# A minibinder on the amino-terminal face of a histidine triad protein

The binder covered a surface near the amino terminus of its target, a histidine triad domain protein from the Terrabacteria group. That surface ran from an acidic loop, across a short helix bearing isoleucine, lysine and leucine, to a loop presenting isoleucine and proline. The 89-residue minibinder met it mainly with its second and third helices.

Target sequence: MDDCIFCKLAQGAIPTDMVYQNEQAAAFKDAHPLAPVHVLVVPKTHHENILDGVDGQLLAGMLDCVEHVVDTCGVRESGFRIVANTGDDAGQTVHHLHWHILGGHRLSDTLA

Starting binder sequence: SEAEIRREIERLLEEVEALLRRLEAAIYRRYEGLPPSDPRRKRAERRLTGRKAAVEYVKRIVRKGKHLRRARDFLRSYIEEVRAAIAAQ

The predicted pose of the binder on its target:
Amino acid sequence: MDDCIFCKLAQGAIPTDMVYQNEQAAAFKDAHPLAPVHVLVVPKTHHENILDGVDGQLLAGMLDCVEHVVDTCGVRESGFRIVANTGDDAGQTVHHLHWHILGGHRLSDTLA
Amino acid sequence: SEAEIRREIERLLEEVEALLRRLEAAIYRRYEGLPPSDPRRKRAERRLTGRKAAVEYVKRIVRKGKHLRRARDFLRSYIEEVRAAIAAQ
Repeated sequence: MDDCIFCKLAQGAIPTDMVYQNEQAAAFKDAHPLAPVHVLVVPKTHHENILDGVDGQLLAGMLDCVEHVVDTCGVRESGFRIVANTGDDAGQTVHHLHWHILGGHRLSDTLA
Repeated sequence: SEAEIRREIERLLEEVEALLRRLEAAIYRRYEGLPPSDPRRKRAERRLTGRKAAVEYVKRIVRKGKHLRRARDFLRSYIEEVRAAIAAQ
């Protein structure tokens, strides 16, 4: 989608700090990290959220990104959190599906 | 040179921001008769917000001194995208 910043970032139209990518998705560092490791996994096609036309192929591509990110960033053993925020109550401000990968230090135990 | 690229980027940023103000005005005119909750109006406003966010992201990478040639190339192409969006209103 031409008006979506995450489409442009995932497709490489706007340069960013890319960690990994495959045919389905790109993983790049969050511009305003909340943890020592804060990477976004973003579909290259536009999906508003996880319930918007997401199929198994896309999910497999996003999981492949997660595996490479946690290995590259060194959080496979120490642990990490995956967050997908959907809608206003979850604080979604960019309406393009993205998973946050957070780690690199002890994360808060609060979920809400 | 880097200085020449930075000067071009500044000109392109001024142009795209002016075009985005024109686009915003055109969107307002098209949807002013609809309530703020109307899905068509909300979608148009979200798309405009996404376009502004792309410009702000480019400003950040330029301030960091990263990817200047690619940022310039993006802005050259993006100006045409925004012009087309204005014409489509």

However plausible they seem, all the structures and binding effects here were computed, not measured. Each variant carried one replacement and was compared with the working design, the best binder up to that point.

## Helix 2, from the acidic loop to the proline

With p.Arg47Lys, predicted binding was essentially unaffected. The binder's Arg47 had rested against target Asp3 and formed a salt bridge with it; lysine kept only the packing. Elsewhere, binder His67 gained a hydrogen bond to target Asp17, while binder Arg46 lost one to target His95.

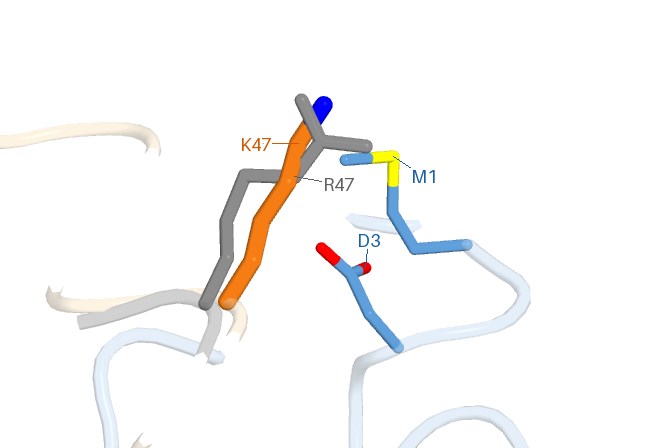
The binder's p.Arg47Lys replacement, with the old side chain in gray, the new one in orange, and target Met1 and Asp3 in blue. The close-ups each come from a single predicted structure, whose polar contacts are dashed; the text follows the consensus of the predictions, so the two can differ.

As for p.Ile61Val, this binder was predicted to hold the target much as the working design did. Isoleucine had packed against target Pro15, which valine, one carbon smaller, only grazed. That contact apparently contributed little.

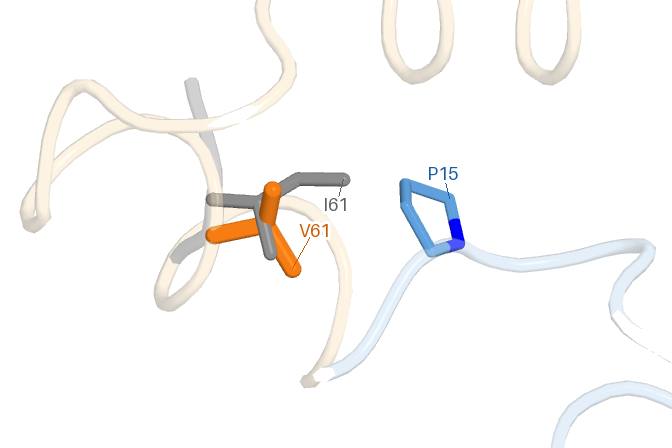
Binder p.Ile61Val beside target Pro15.

The p.Arg47Glu variant looked neither better nor worse in the model. Glutamate still lay against target Asp3, but two negative charges now stood where the salt bridge had been, and binder Arg46 again lost its hydrogen bond to target His95. Tolerance of a charge reversal suggested that the bridge offered little net benefit, as is common for ion pairs exposed to water.

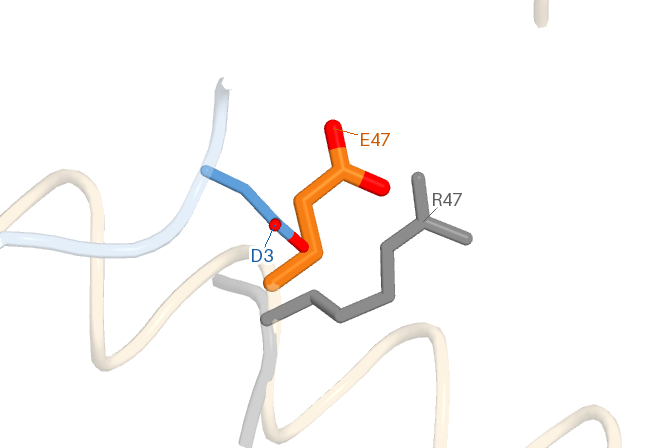
Binder p.Arg47Glu beside target Asp3.

## Around the target's short helix

Relative to the working design, p.Tyr78Trp greatly weakened the computed association. Tyr78, on binder helix 3, had leaned on target Lys8. The variant could not be placed reliably on the target, so poor accommodation of the larger indole ring was only a possible explanation.

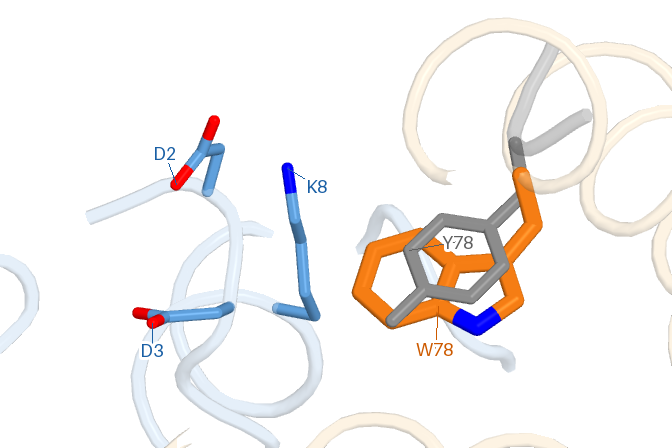
Binder p.Tyr78Trp with target Asp2, Asp3 and Lys8.

The model indicated that p.Arg51His weakened the interface. Arg51, on binder helix 2, had packed against target Asp3. A rigid imidazole may have suited that spot less well than a flexible chain, but the complex was too uncertain to show this.

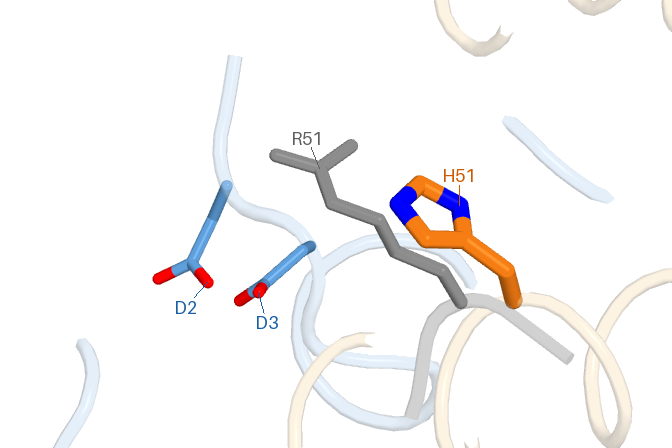
Binder p.Arg51His with target Asp2 and Asp3.

With p.Val58Asp, predicted binding suffered badly. Val58, also on binder helix 2, had only brushed target Ile14, and no dependable arrangement emerged for aspartate. Losing so slight a contact seemed a less likely cause than introducing a charge beside a nonpolar surface, or unsettling the helix.

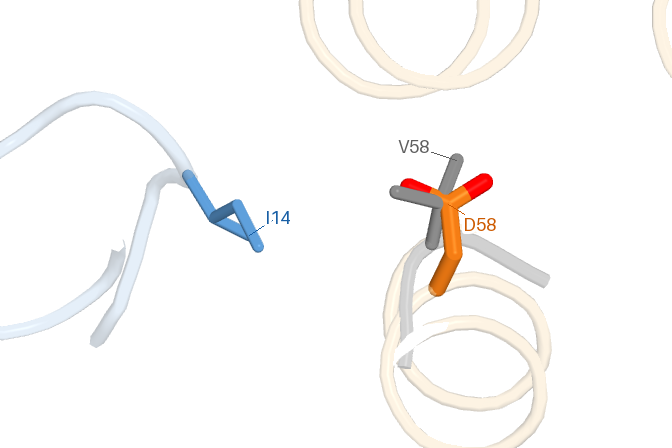
Binder p.Val58Asp near target Ile14.

As for p.Ala54Ile, this binder was predicted to grip the target far more tightly, and it became the working design. Alanine on helix 2 had scarcely reached target Ile5 and Ile14, whereas isoleucine packed against Asp3, Cys4, Ile5 and Lys8. It probably filled an underused space, outweighing the lost contacts of binder Ala53 with target Ile5 and binder Tyr78 with target Lys8.

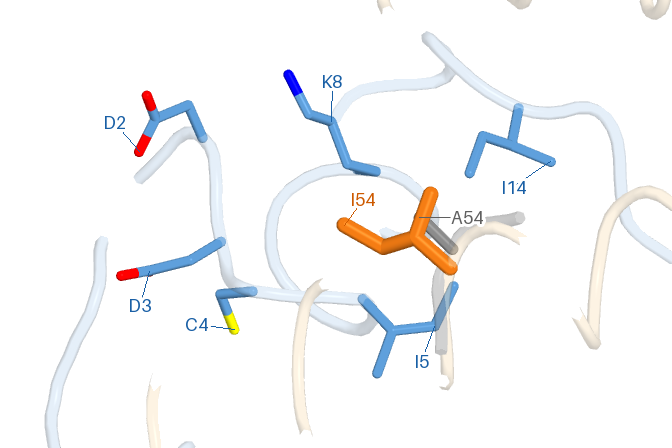
Binder p.Ala54Ile among target Asp2, Asp3, Cys4, Ile5, Lys8 and Ile14.

The p.Ile54Val variant looked like a far worse binder in the prediction. Isoleucine's broad contact, from target Asp3 to Lys8, gave way to a complex with no trustworthy geometry. Since both alanine and the similarly branched valine fell short, the site seemed to need isoleucine's reach as well as its nonpolar character.

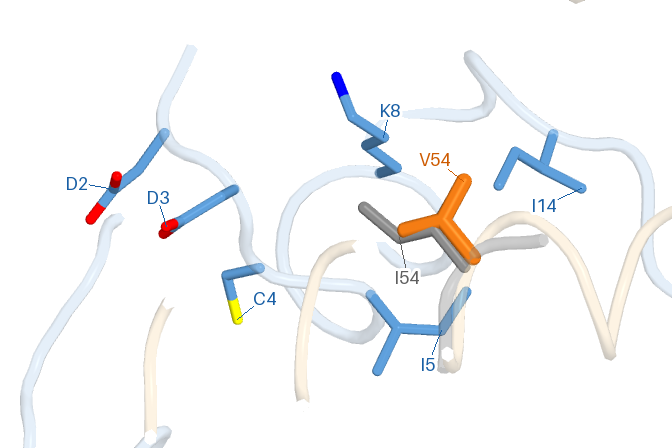
Binder p.Ile54Val among target Asp2, Asp3, Cys4, Ile5, Lys8 and Ile14.

Compared with the working design, p.Phe74Arg sharply weakened the modelled association. The ring on binder helix 3 had lain against target Lys8 and Ile14. Arginine's contacts could not be established, but a positive charge would plausibly be unwelcome beside both a lysine and a hydrophobic side chain.

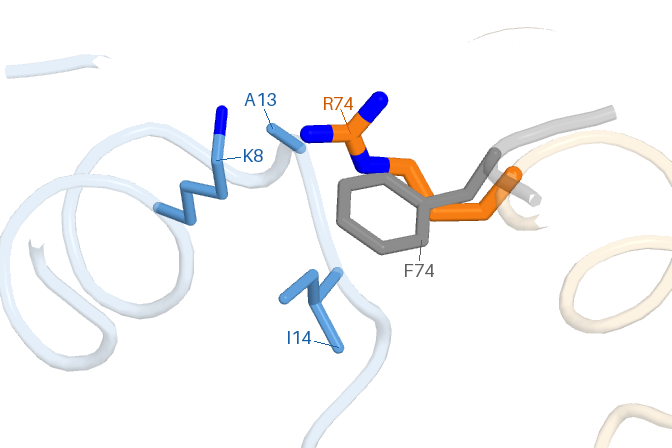
Binder p.Phe74Arg with target Lys8, Ala13 and Ile14.

## Arginines facing the target's loops

According to the model, p.Arg51Asn left the interface about as strong as before. In this working design, binder Arg51 formed a salt bridge with target Asp2 and packed against Asp3. Asparagine kept only the packing, while binder Tyr78 regained target Lys8. The charge thus appeared dispensable, and the contacts did not explain why histidine had fared worse in the earlier background.

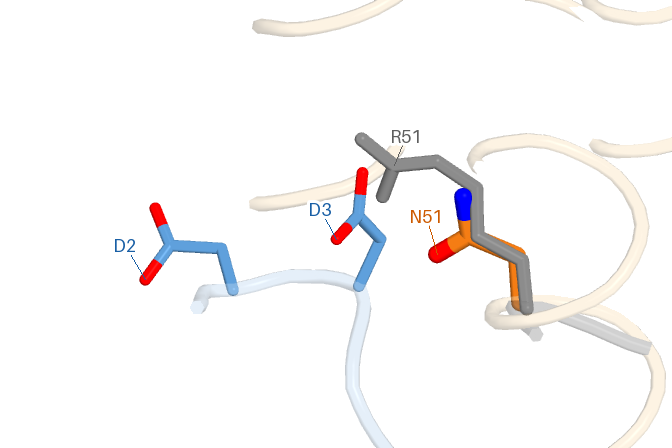
Binder p.Arg51Asn with target Asp2 and Asp3.

With p.Arg70Leu, computed binding fell steeply. Arg70, on binder helix 3, had hydrogen-bonded to the backbone of target Gly12 and rested on Pro15. Leucine has no side-chain donor and hardly met the proline, and a contact between binder Arg60 and target Ala31 also disappeared. A loosened hold on the proline-bearing loop was the likely cause.

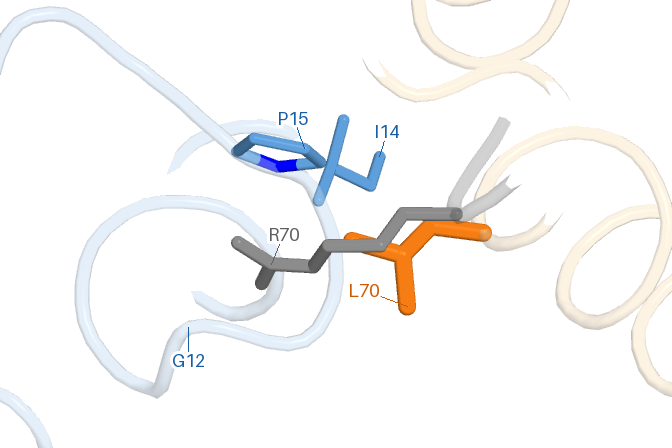
Binder p.Arg70Leu with target Gly12, Ile14 and Pro15.

As for p.Arg46Gln, this binder was expected to bind about as well as the working design. Arg46, on helix 2, had made a salt bridge with target Glu48 and both packed against and hydrogen-bonded to target His95. Glutamine made no lasting contact, while binder Tyr78 returned to target Lys8. The arginine's polar network seemed to add little overall.

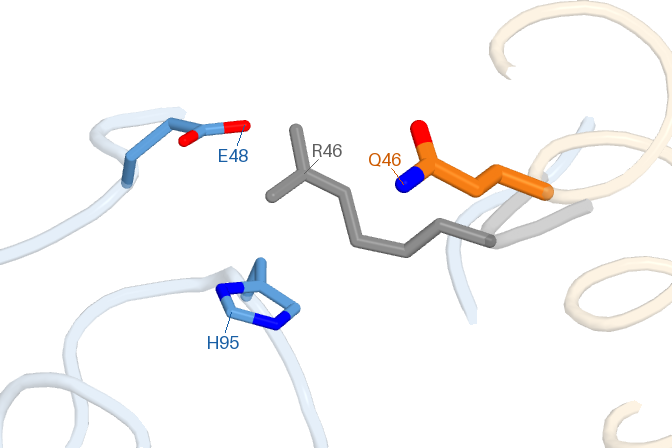
Binder p.Arg46Gln with target Glu48 and His95.

## The tyrosines of helices 2 and 3

The p.Tyr57His variant looked level with the working design in the prediction. Like the binder's tyrosine, histidine packed against target Ile5, Leu9 and Ile14, though its hydrogen bond went to the backbone of Pro15 instead of to Thr16. Binder Ala53 also recovered its contact with target Ile5. The smaller ring apparently did much the same job.

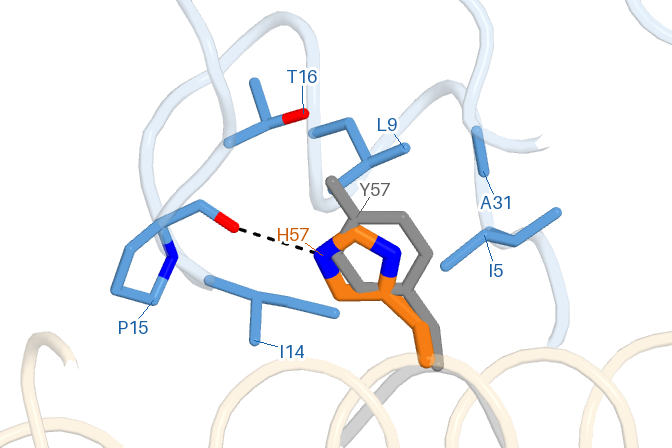
Binder p.Tyr57His with target Ile5, Leu9, Ile14, Pro15 and Thr16.

Relative to the working design, p.Tyr78Phe did not appreciably alter the predicted association. In this background the binder's tyrosine hydrogen-bonded to the backbone of target Asp2, a residue that phenylalanine merely skimmed. Binder Arg47 gained a salt bridge to that aspartate. The hydroxyl seemed expendable, which fitted the idea that tryptophan's problem had been its size or shape.

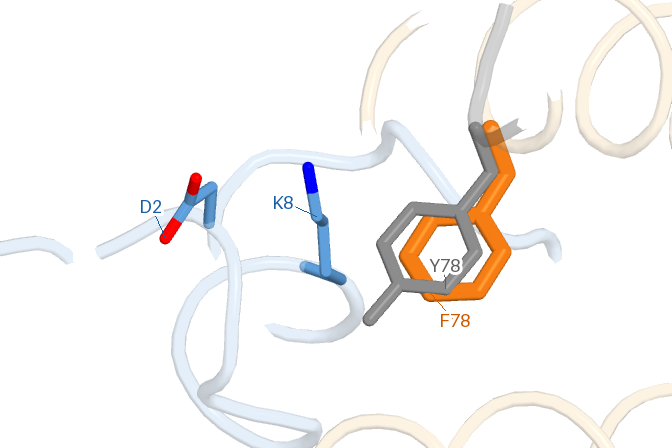
Binder p.Tyr78Phe with target Asp2 and Lys8.

The model showed p.Tyr57Val weakening the interface. Valine retained target Ile5 but gave up Leu9, Ile14 and the hydrogen bond to Thr16. Binder Arg60 lost target Ala31, while binder Tyr78 regained target Lys8. Set beside histidine, this suggested that position 57 needed a ring broad enough to span the patch, perhaps with a polar edge.

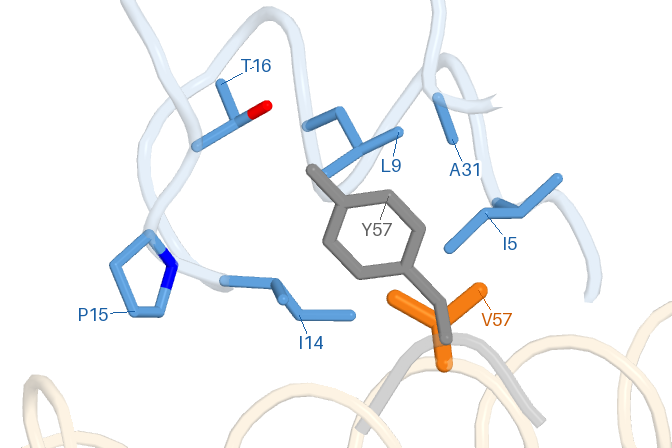
Binder p.Tyr57Val with target Ile5, Leu9, Ile14, Pro15 and Thr16.

## The loops on either side of the short helix

With p.Arg47Gly, predicted binding improved, and Gly47 joined Ile54 in the working design. Glycine gave up the salt bridge and nearly all contact with target Asp3, while binder Arg51 gained packing against target Asp2, and binder Tyr78 against target Lys8. Since arginine, lysine and glutamate had behaved alike, removing a long side chain may have let neighbouring residues settle, although the contacts did not prove it.

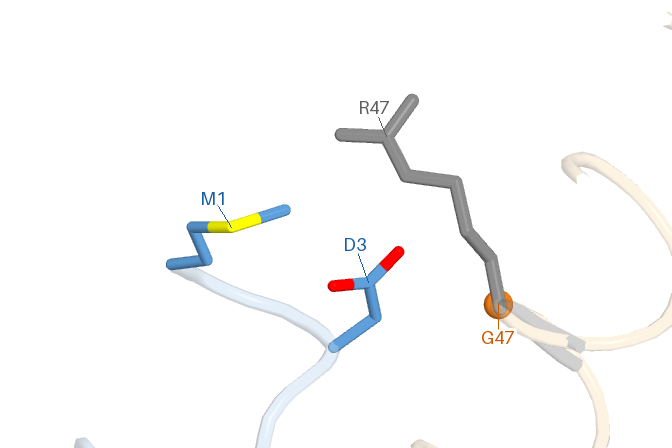
Binder p.Arg47Gly with target Met1 and Asp3.

As for p.Arg70Trp, this binder was predicted to bind more tightly, and the replacement was carried forward. Tryptophan exchanged arginine's hydrogen bond to the target's Gly12 backbone for one to the Ala13 backbone, and packed against Ile14 as well as Pro15. Binder Phe74 lost a contact with target Ala13. Unlike leucine, the indole offered both a donor and a broad nonpolar face, which probably suited this loop.

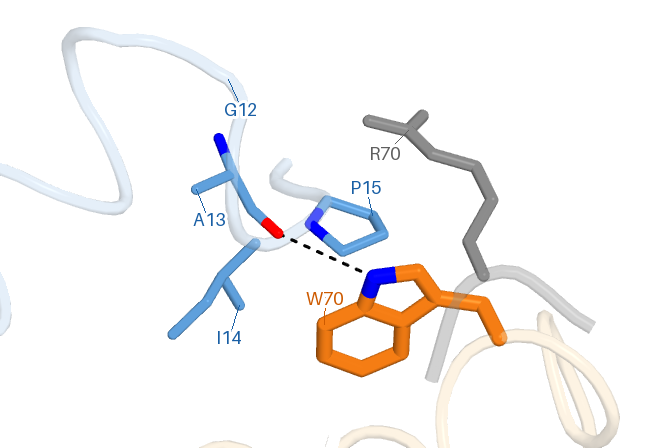
Binder p.Arg70Trp with target Gly12, Ala13, Ile14 and Pro15.

The p.Trp70Tyr variant looked far worse than the working design in the model. Tyrosine kept target Pro15 but lost Ile14 and the backbone hydrogen bond, and binder Phe74 came away from target Lys8. An aromatic ring alone seemed insufficient: tyrosine and leucine both missed the backbone that arginine and tryptophan had reached.

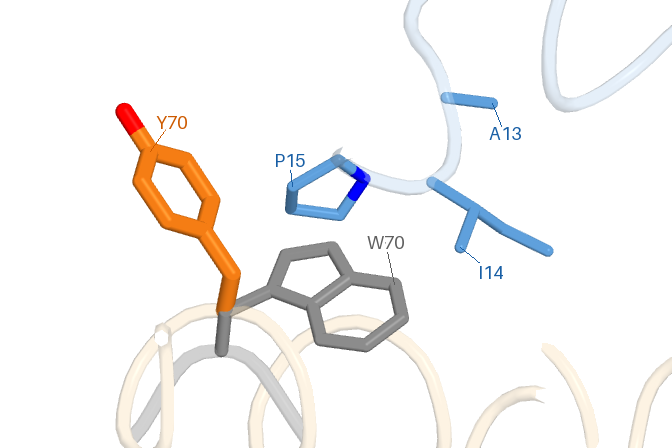
Binder p.Trp70Tyr with target Ala13, Ile14 and Pro15.

## The interface as a whole

The best design combined p.Arg47Gly, p.Ala54Ile and p.Arg70Trp. It was predicted to bind far better than the starting design, and its interface was modelled with confidence.

Final binder sequence: SEAEIRREIERLLEEVEALLRRLEAAIYRRYEGLPPSDPRRKRAERGLTGRKAIVEYVKRIVRKGKHLRWARDFLRSYIEEVRAAIAAQ

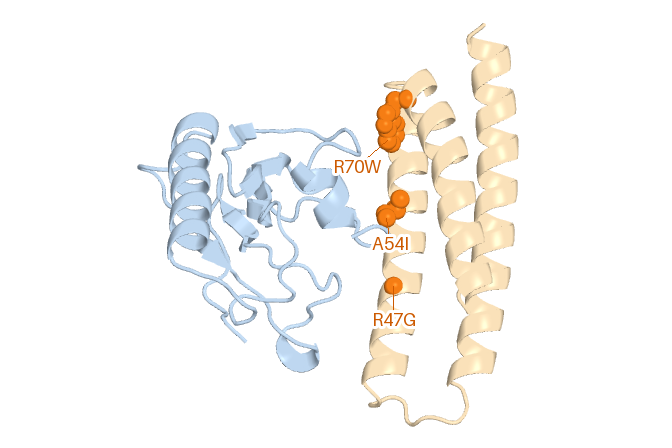
The final complex, with the target in pale blue, the binder in pale orange, and side chains that differ from the start as orange spheres.

The predictions favored close packing over the target's surface from Ile5 to Pro15, carried by binder positions 54, 57, 70 and 74. Position 54 did best with isoleucine reaching target Cys4, Ile5 and their neighbours, and position 57 with tyrosine or histidine spanning target Ile5, Leu9 and Ile14. Position 70 did best with tryptophan, covering target Ile14 and Pro15 while hydrogen-bonding to the loop backbone. At 74, phenylalanine against target Lys8 and Ile14 was strongly preferred to arginine.

The salt bridges from binder positions 46, 47 and 51 appeared individually dispensable, and 47 did best as glycine. The predictions argued against shrinking the binder's residue 54 or 57 to valine, and against histidine at 51, aspartate at 58, leucine or tyrosine at 70, and tryptophan at 78. Overall, they favored a well-fitted nonpolar surface, with a hydrogen bond to the target's backbone, over charge pairing around its edges.